User: The target is a DNA-binding MarR family transcriptional regulator from Actinomycetes, or possibly one domain of it.

Target sequence: MTRTPAGDALTALVLPAFELNGELLAAAHDITAGTGLTPALWQVLGATLDEPRTVSEVARRVGLGLARQSVQRSADVLVERGWAAYVPNPQHRRAKLLTPTEQGRATLLELREAQHAWADAVGAAVGEDVLRRLRSATEEVVAASRAYRQAQSPANRSVSSPDSGSTGPRSPRASR

Starting 80-residue minibinder: MIELLERILEQTMRNFQRTAESDASKEIVTQDYEATIALLKLIEIWAIAASESPEEAEEAVELVAKYIKKVEEIYKERMS

Folding the sequences together gives this model.
């Protein structure tokens, strides 16, 4: 069977979406260059700037379900190298909170300045209206795909939820 | 499609290479290596779906395999 023109247009978006993701990661490498942080370490550290968080809370904020183990490794490296510290959690006696040190906060401020410079330059080159439309279109694609996948749930075959009937590849574009 | 795919794969490899060449711990490099391989395999799935012929799909598979090998070599060299 052949795809409809709309199906072809959606399919043609997939590889460019991967390229955009890779370009954003390349930019993150440029922004973090010279600080000793990687983009992954920056992401974890940054998620604690507004308030201390458990590793589980950071993982929910920054990533997919497999991210918890990776976030734990990143947190341990951040603490070992002096960008972060574990502090007692008044809500849970055993789950520590991750929070930036003074060094970590200073580094995050440098990264913020570099990120703003990148965002302002690239944003001006592309244009605010184009970027707002791109954001809206991206949200629509994500929502439509999620709705389709939920409708394909095997509720008629067995217990519904979670999305146990999905047979398609799991693309990171679900968070796009 | 193959030209775009190669740009994506090269970029993906280079992003990992920057982690591997940094002073990141071996644990962080391994984490990024595993994520990179998983991403390359995901890109392969979708490149096949976007292919217009069996020959193009075969080209995509071979190209992804080439870049998986390159990433594996970078990782092995870093960890040695």
């Amino acid at each position: 069977m052949t795809r409809t023109p709309a199906g072809d247009a959606l399919t043609a978006l997939v590889l460019p979406a991967f390229e955009l993701n890779g370009e954003l990661l390349a930019a993150a490498h440029d922004i973090t260059a010279g600080t000793g942080l990687t983009p992954a370490l920056w992401q974890v550290l940054g998620a604690t700037l507004d308030e201390p968080r458990t590793v589980s809370e950071v993982a929910r904020r920054v990533g997919l379900g497999l991210a918890r183990q990776s976030v734990q490794r990143s947190a341990d490296v951040l603490v070992e190298r002096g960008w972060a510290a574990y502090v007692p959690n008044p809500q849970h006696r055993r789950a520590k909170l991750l929070t930036p040190t003074e060094q970590g906060r200073a580094t995050l401020l440098e990264l913020r300045e570099a990120q703003h410079a990148w965002a302002d330059a690239v944003g001006a080159a592309v244009g605010e209206d184009v970027l707002r439309r791109l954001r809206s279109a991206t949200e629509e694609v994500v929502a439509a795909s999620r709705a389709y996948r939920q409708a394909q749930s095997p509720a008629n075959r067995s217990v519904s939820s979670p999305d146990s009937g999905s047979t398609g590849p799991r693309s990171p574009r679900a968070s796009r | 499609m193959i030209e775009l795919l190669e740009r994506i794969l090269e970029q993906t490899m280079r992003n990992f290479q920057r982690t591997a060449e940094s002073d990141a711990s071996k644990e962080i490099v391994t984490q990024d290596y595993e994520a990179t391989i998983a991403l390359l395999k995901l890109i392969e799935i979708w490149a096949i779906a976007a292919s217009e012929s069996p020959e193009e799909a075969e080209e995509a598979v071979e190209l992804v395999a080439k870049y998986i090998k390159k990433v594996e070599e970078i990782y092995k060299e870093r960890m040695s």

Where is the site?

Expert: It is mostly helical, covering the target's T11 to L41 and S70 to R81. Hydrophobic L15 and F18 feature alongside acidic E19, E23 and D30 and basic R73 and R81. All structures and outcomes here are computed predictions, not assay measurements.

User: Each round swaps binder residues in the running best, initially the starting design. Would Q31R disrupt binding?

Expert: Yes, predicted binding is severely disrupted. Q31, in the binder's second helix, touches target S70 and hydrogen-bonds to R73 and S74. With arginine, no reliable pose emerges, plausibly because its positive charge repels target R73.

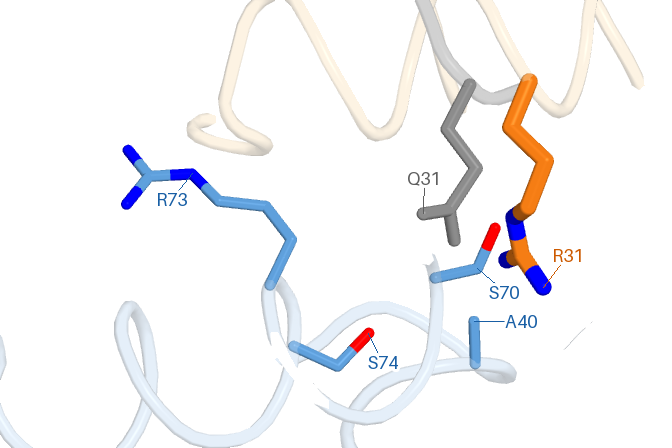
Q31R near target S70, R73 and S74, with the old side chain gray, the new orange and target residues blue. Throughout, dashed lines are the polar contacts of just the one model drawn; a bond that most other predictions lack is treated as absent in the text.

User: Can I28K be regarded as beneficial?

Expert: No, it is predicted to be highly detrimental. I28, also in the second helix, rests against target S74 and V77, while the lysine version has no dependable placement. A charge probably suits this partly hydrophobic spot poorly.

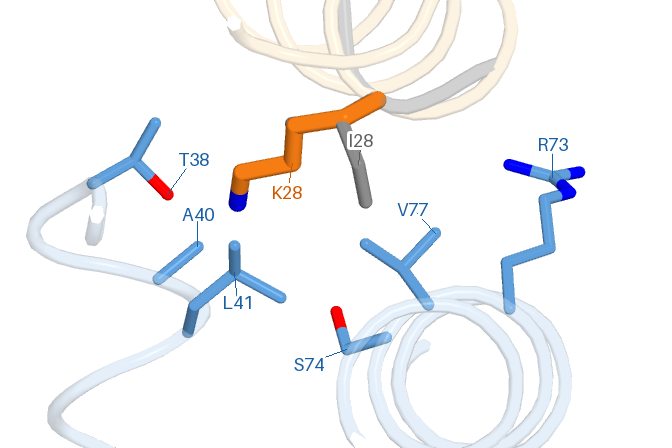
I28K overlaid on the earlier pose, near target L41, S74 and V77.

User: Is the A24V version a better binder?

Expert: No, they are predicted to be on par, so alanine stays. A24, in the loop between the binder's first and second helices, grazes target T38 and R81. Valine settles against T38, and binder Q11 gains packing with target E23, to little apparent effect.

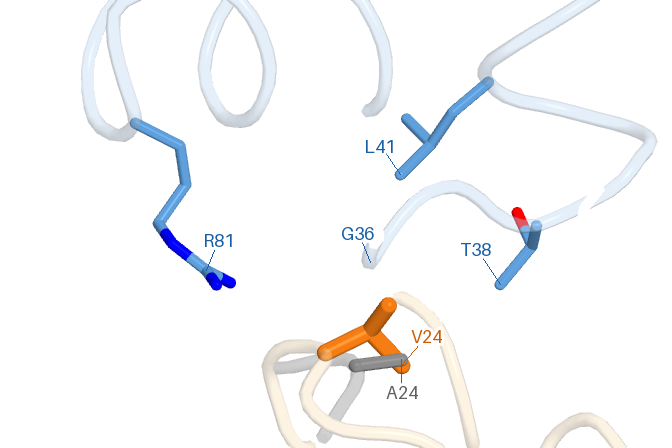
A24V near target T38 and R81.

User: Would R18N make the binder bind any differently?

Expert: Yes, more weakly in the prediction. R18, in the first helix, forms a salt bridge with target D30 and hydrogen-bonds to the H29 backbone. Short, neutral asparagine only touches H29. Binder I28 picks up target L41, but that apparently cannot replace those polar bonds.

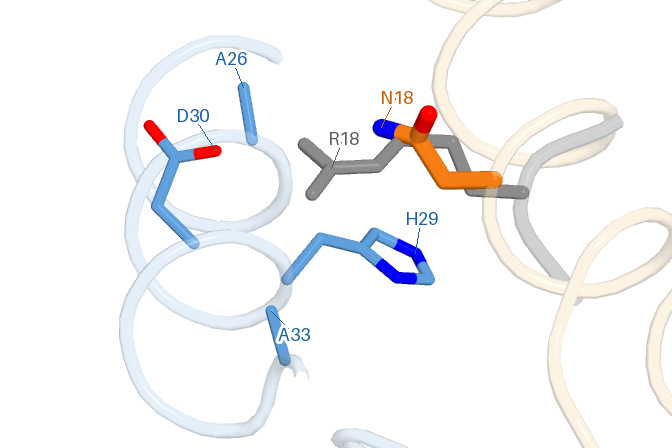
R18N near target H29 and D30.

User: Would W46V disrupt binding?

Expert: Yes, modelled binding suffers. W46, in the second helix, lies against target V14, F18 and R173. Valine keeps V14 and F18, adds L15 and loses R173. The smaller side chain probably covers this hydrophobic patch less fully.

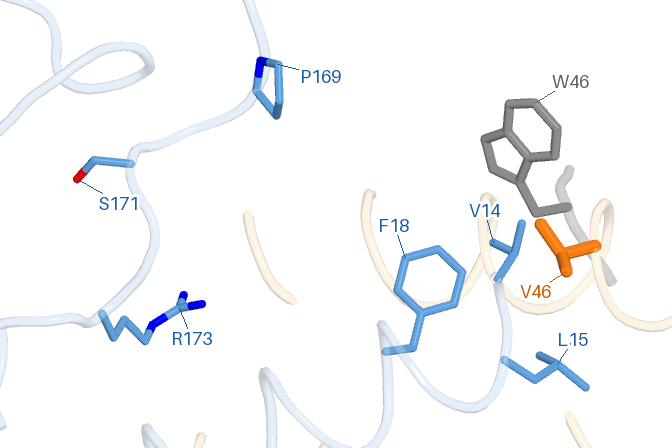
W46V near target V14, L15, F18 and R173.

User: Can Q31D be considered beneficial?

Expert: Yes, it is predicted to help, and joins the running best. Glutamine's hydrogen bonds to target R73 and S74 give way to a salt bridge with R73 and a hydrogen bond to S70. Given arginine's failure here, complementing R73's charge is the likely reason.

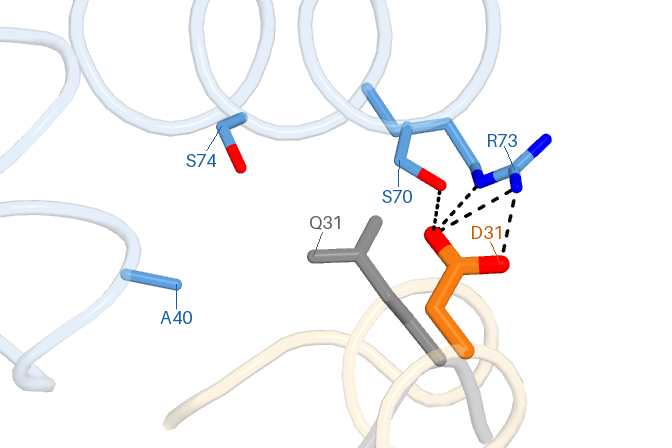
Q31D near target S70, R73 and S74.

User: Is the I43R version a better binder than the running best?

Expert: No, it is predicted to be far poorer. Both residues touch target F18 from the second helix, but with arginine, binder L39 loses F18 and binder Q11 shifts its hydrogen bonding from target E23 to E19. A long, charged side chain may unsettle the hydrophobic cluster around F18.

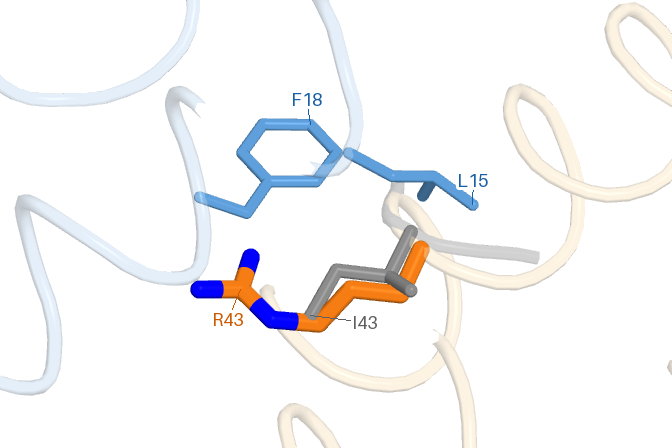
I43R near target L15 and F18.

User: Would L42E change how it binds?

Expert: Yes, it is expected to bind more strongly, and the swap is kept. Glutamate leans on target F18 from the second helix, as leucine does, while binder Q11 loses a hydrogen bond to the target's E23 backbone. These contacts do not explain the gain.

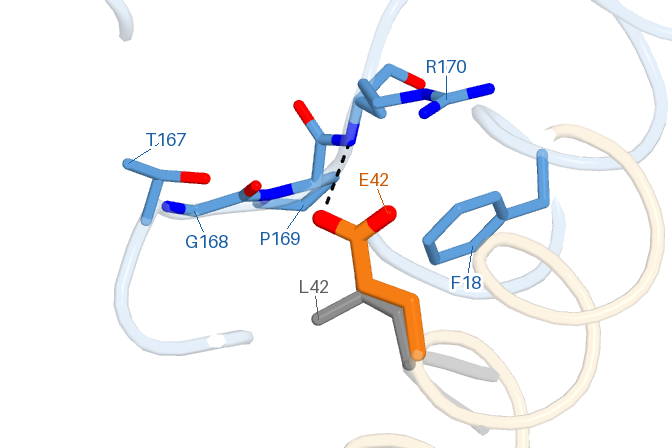
L42E near target F18 and T167 to R170.

User: Would N15F disrupt binding?

Expert: Yes, drastically, by prediction. N15, in the first helix, hydrogen-bonds to the backbone of target G22 and A26, and to H29 through its own backbone. Phenylalanine fills that area without these bonds. Binder L4 and I8 gain packing, but Q11 loses its bond to target E23, and R18 its bonds to H29 and D30. The bulky ring seems to disturb a whole polar network.

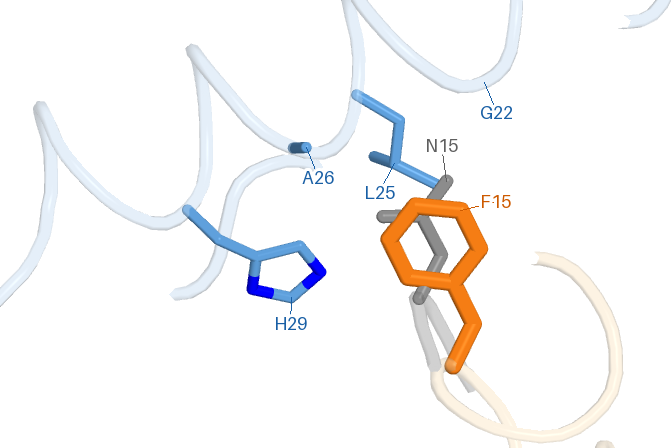
N15F near target G22, L25, A26 and H29.

User: Can D31I+E42L be regarded as beneficial?

Expert: No, the pair is computed to be detrimental. Isoleucine touches target S70 and R73 without aspartate's hydrogen bond or salt bridge, and leucine meets target F18 as glutamate does. Both swaps remove residues that helped earlier, so either or both could be responsible.

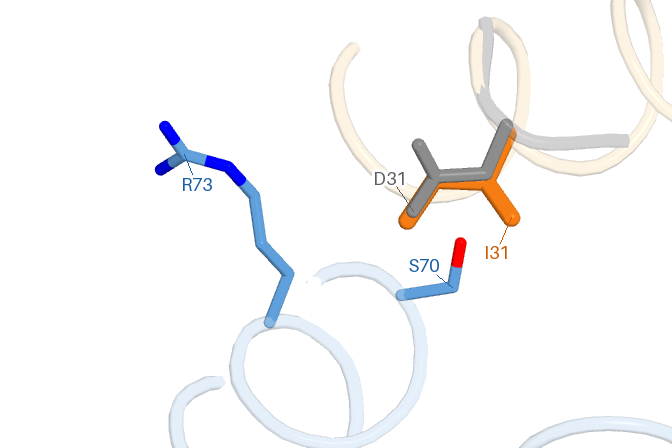
D31I near target S70 and R73.

User: Is the R7E version a better binder?

Expert: No, it is a poorer one in the prediction. R7, in the first helix, forms a salt bridge with target E19. Glutamate puts like charges together, and binder L4 loses target L15. Repulsion likely loosens this end of the helix.

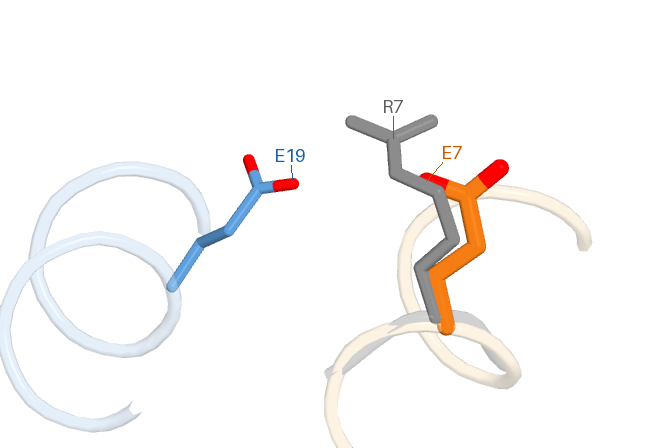
R7E near target E19.

User: Would S25P+A50L make it bind any differently?

Expert: Yes, more strongly as modelled, and both swaps carry forward. In the loop, S25 only brushes target V77 and R81, whereas proline nestles against them. In the second helix, A50 hardly reaches target R3 and T11, whereas leucine contacts T11, V14 and L15. Binder I8 also gains target F18, while A49 loses its backbone bond to target R3. Fuller nonpolar packing probably helps, though neither swap can be credited alone.

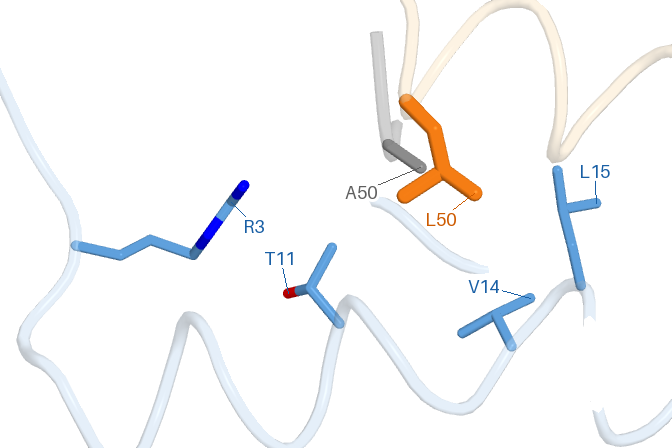
A50L near target T11, V14 and L15.

User: Would D23V disrupt binding?

Expert: No, predicted binding looks undisturbed, and aspartate stays. In the loop, valine gives up D23's salt bridge with target R81, keeps the backbone hydrogen bond to it and touches target G36. The bridge may be dispensable, or the new contact may compensate.

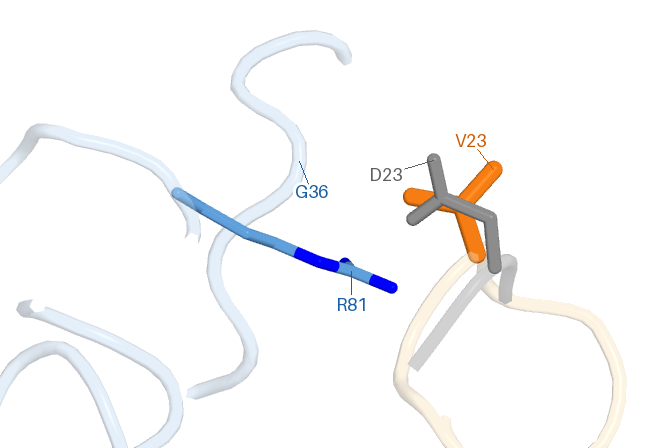
D23V near target G36 and R81.

User: Can T30W be considered beneficial?

Expert: No, it is predicted to be inconsequential and is not kept. T30, in the second helix, has no lasting target contact. Tryptophan reaches target R73, but this probably peripheral contact adds little.

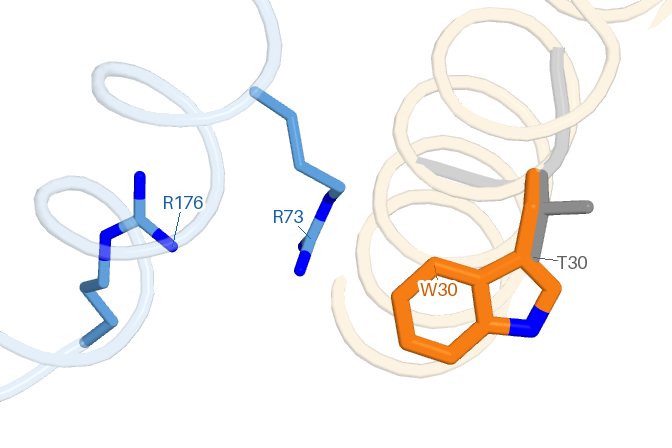
T30W near target R73 and R176.

User: Is the A24Q+P25Y version a better binder?

Expert: No, it is expected to be poorer. Unlike alanine, Q24 sits firmly on target T38 and hydrogen-bonds to the G36 backbone. Y25 keeps proline's contact with target V77 but trades R81 for a hydrogen bond to E80, and binder I28 loses target S74. Extra bulk or losing proline's rigidity may shift the loop, but the swaps' effects cannot be separated.

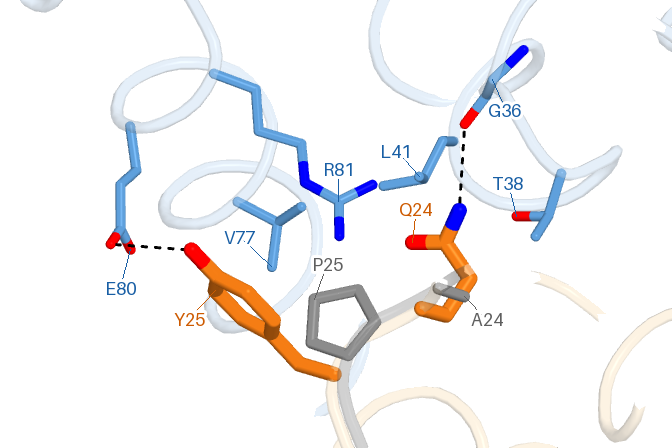
A24Q+P25Y near target G36, T38, V77, E80 and R81.

User: Would Q11M+S22T change how it binds?

Expert: No, predicted binding is essentially the same, so neither is kept. In the first helix, methionine replaces Q11's hydrogen bond to target E23 with packing along E19, G22 and E23. In the loop, threonine meets target T38, which S22 only skims. The changes may be minor or may cancel.

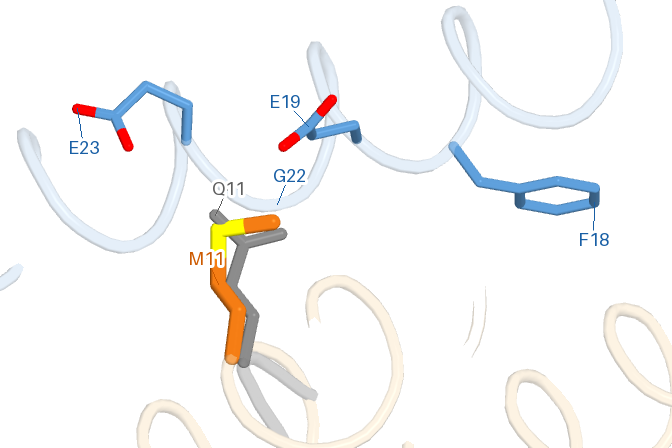
Q11M near target E19, G22 and E23.

User: Which design is best overall, and what does this target want?

Expert: The best carries S25P+Q31D+L42E+A50L. It is predicted to bind far better than the start, with a confidently modelled interface.

Final sequence: MIELLERILEQTMRNFQRTAESDAPKEIVTDDYEATIALLKEIEIWAIALSESPEEAEEAVELVAKYIKKVEEIYKERMS

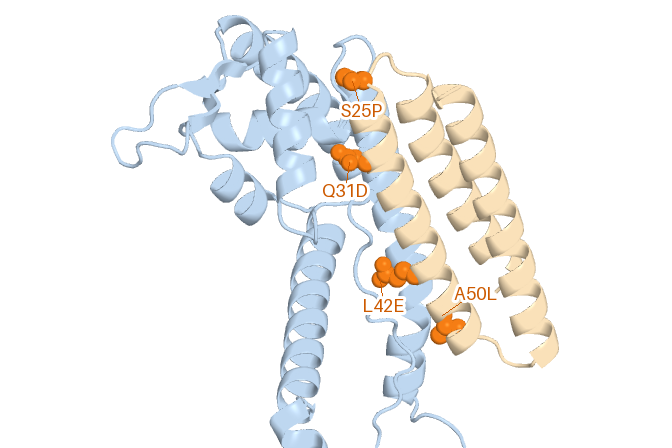
The final complex, with the target pale blue, the binder pale orange and side chains that differ from the start as orange spheres.

The predictions favor matched charges: arginine at binder positions 7 and 18 for target E19 and D30, and aspartate at 31 for target R73. At binder position 15, they prefer small, polar asparagine, which bonds to the target's backbone.

They also favor nonpolar cover of target V14, L15 and F18, including binder I43 and bulky W46, and of target V77 by binder I28. Binder P25 and L50 help as a pair, and glutamate is preferred over leucine at 42, for unclear reasons. The swaps tried at binder positions 11, 22, 23 and 30, and valine at 24, make little difference.

The predictions argue against like charges facing target E19 or R73, positive side chains at binder positions 28 and 43, a bulky ring at 15, smaller residues at 18 or 46, and enlarging 24 and 25 together.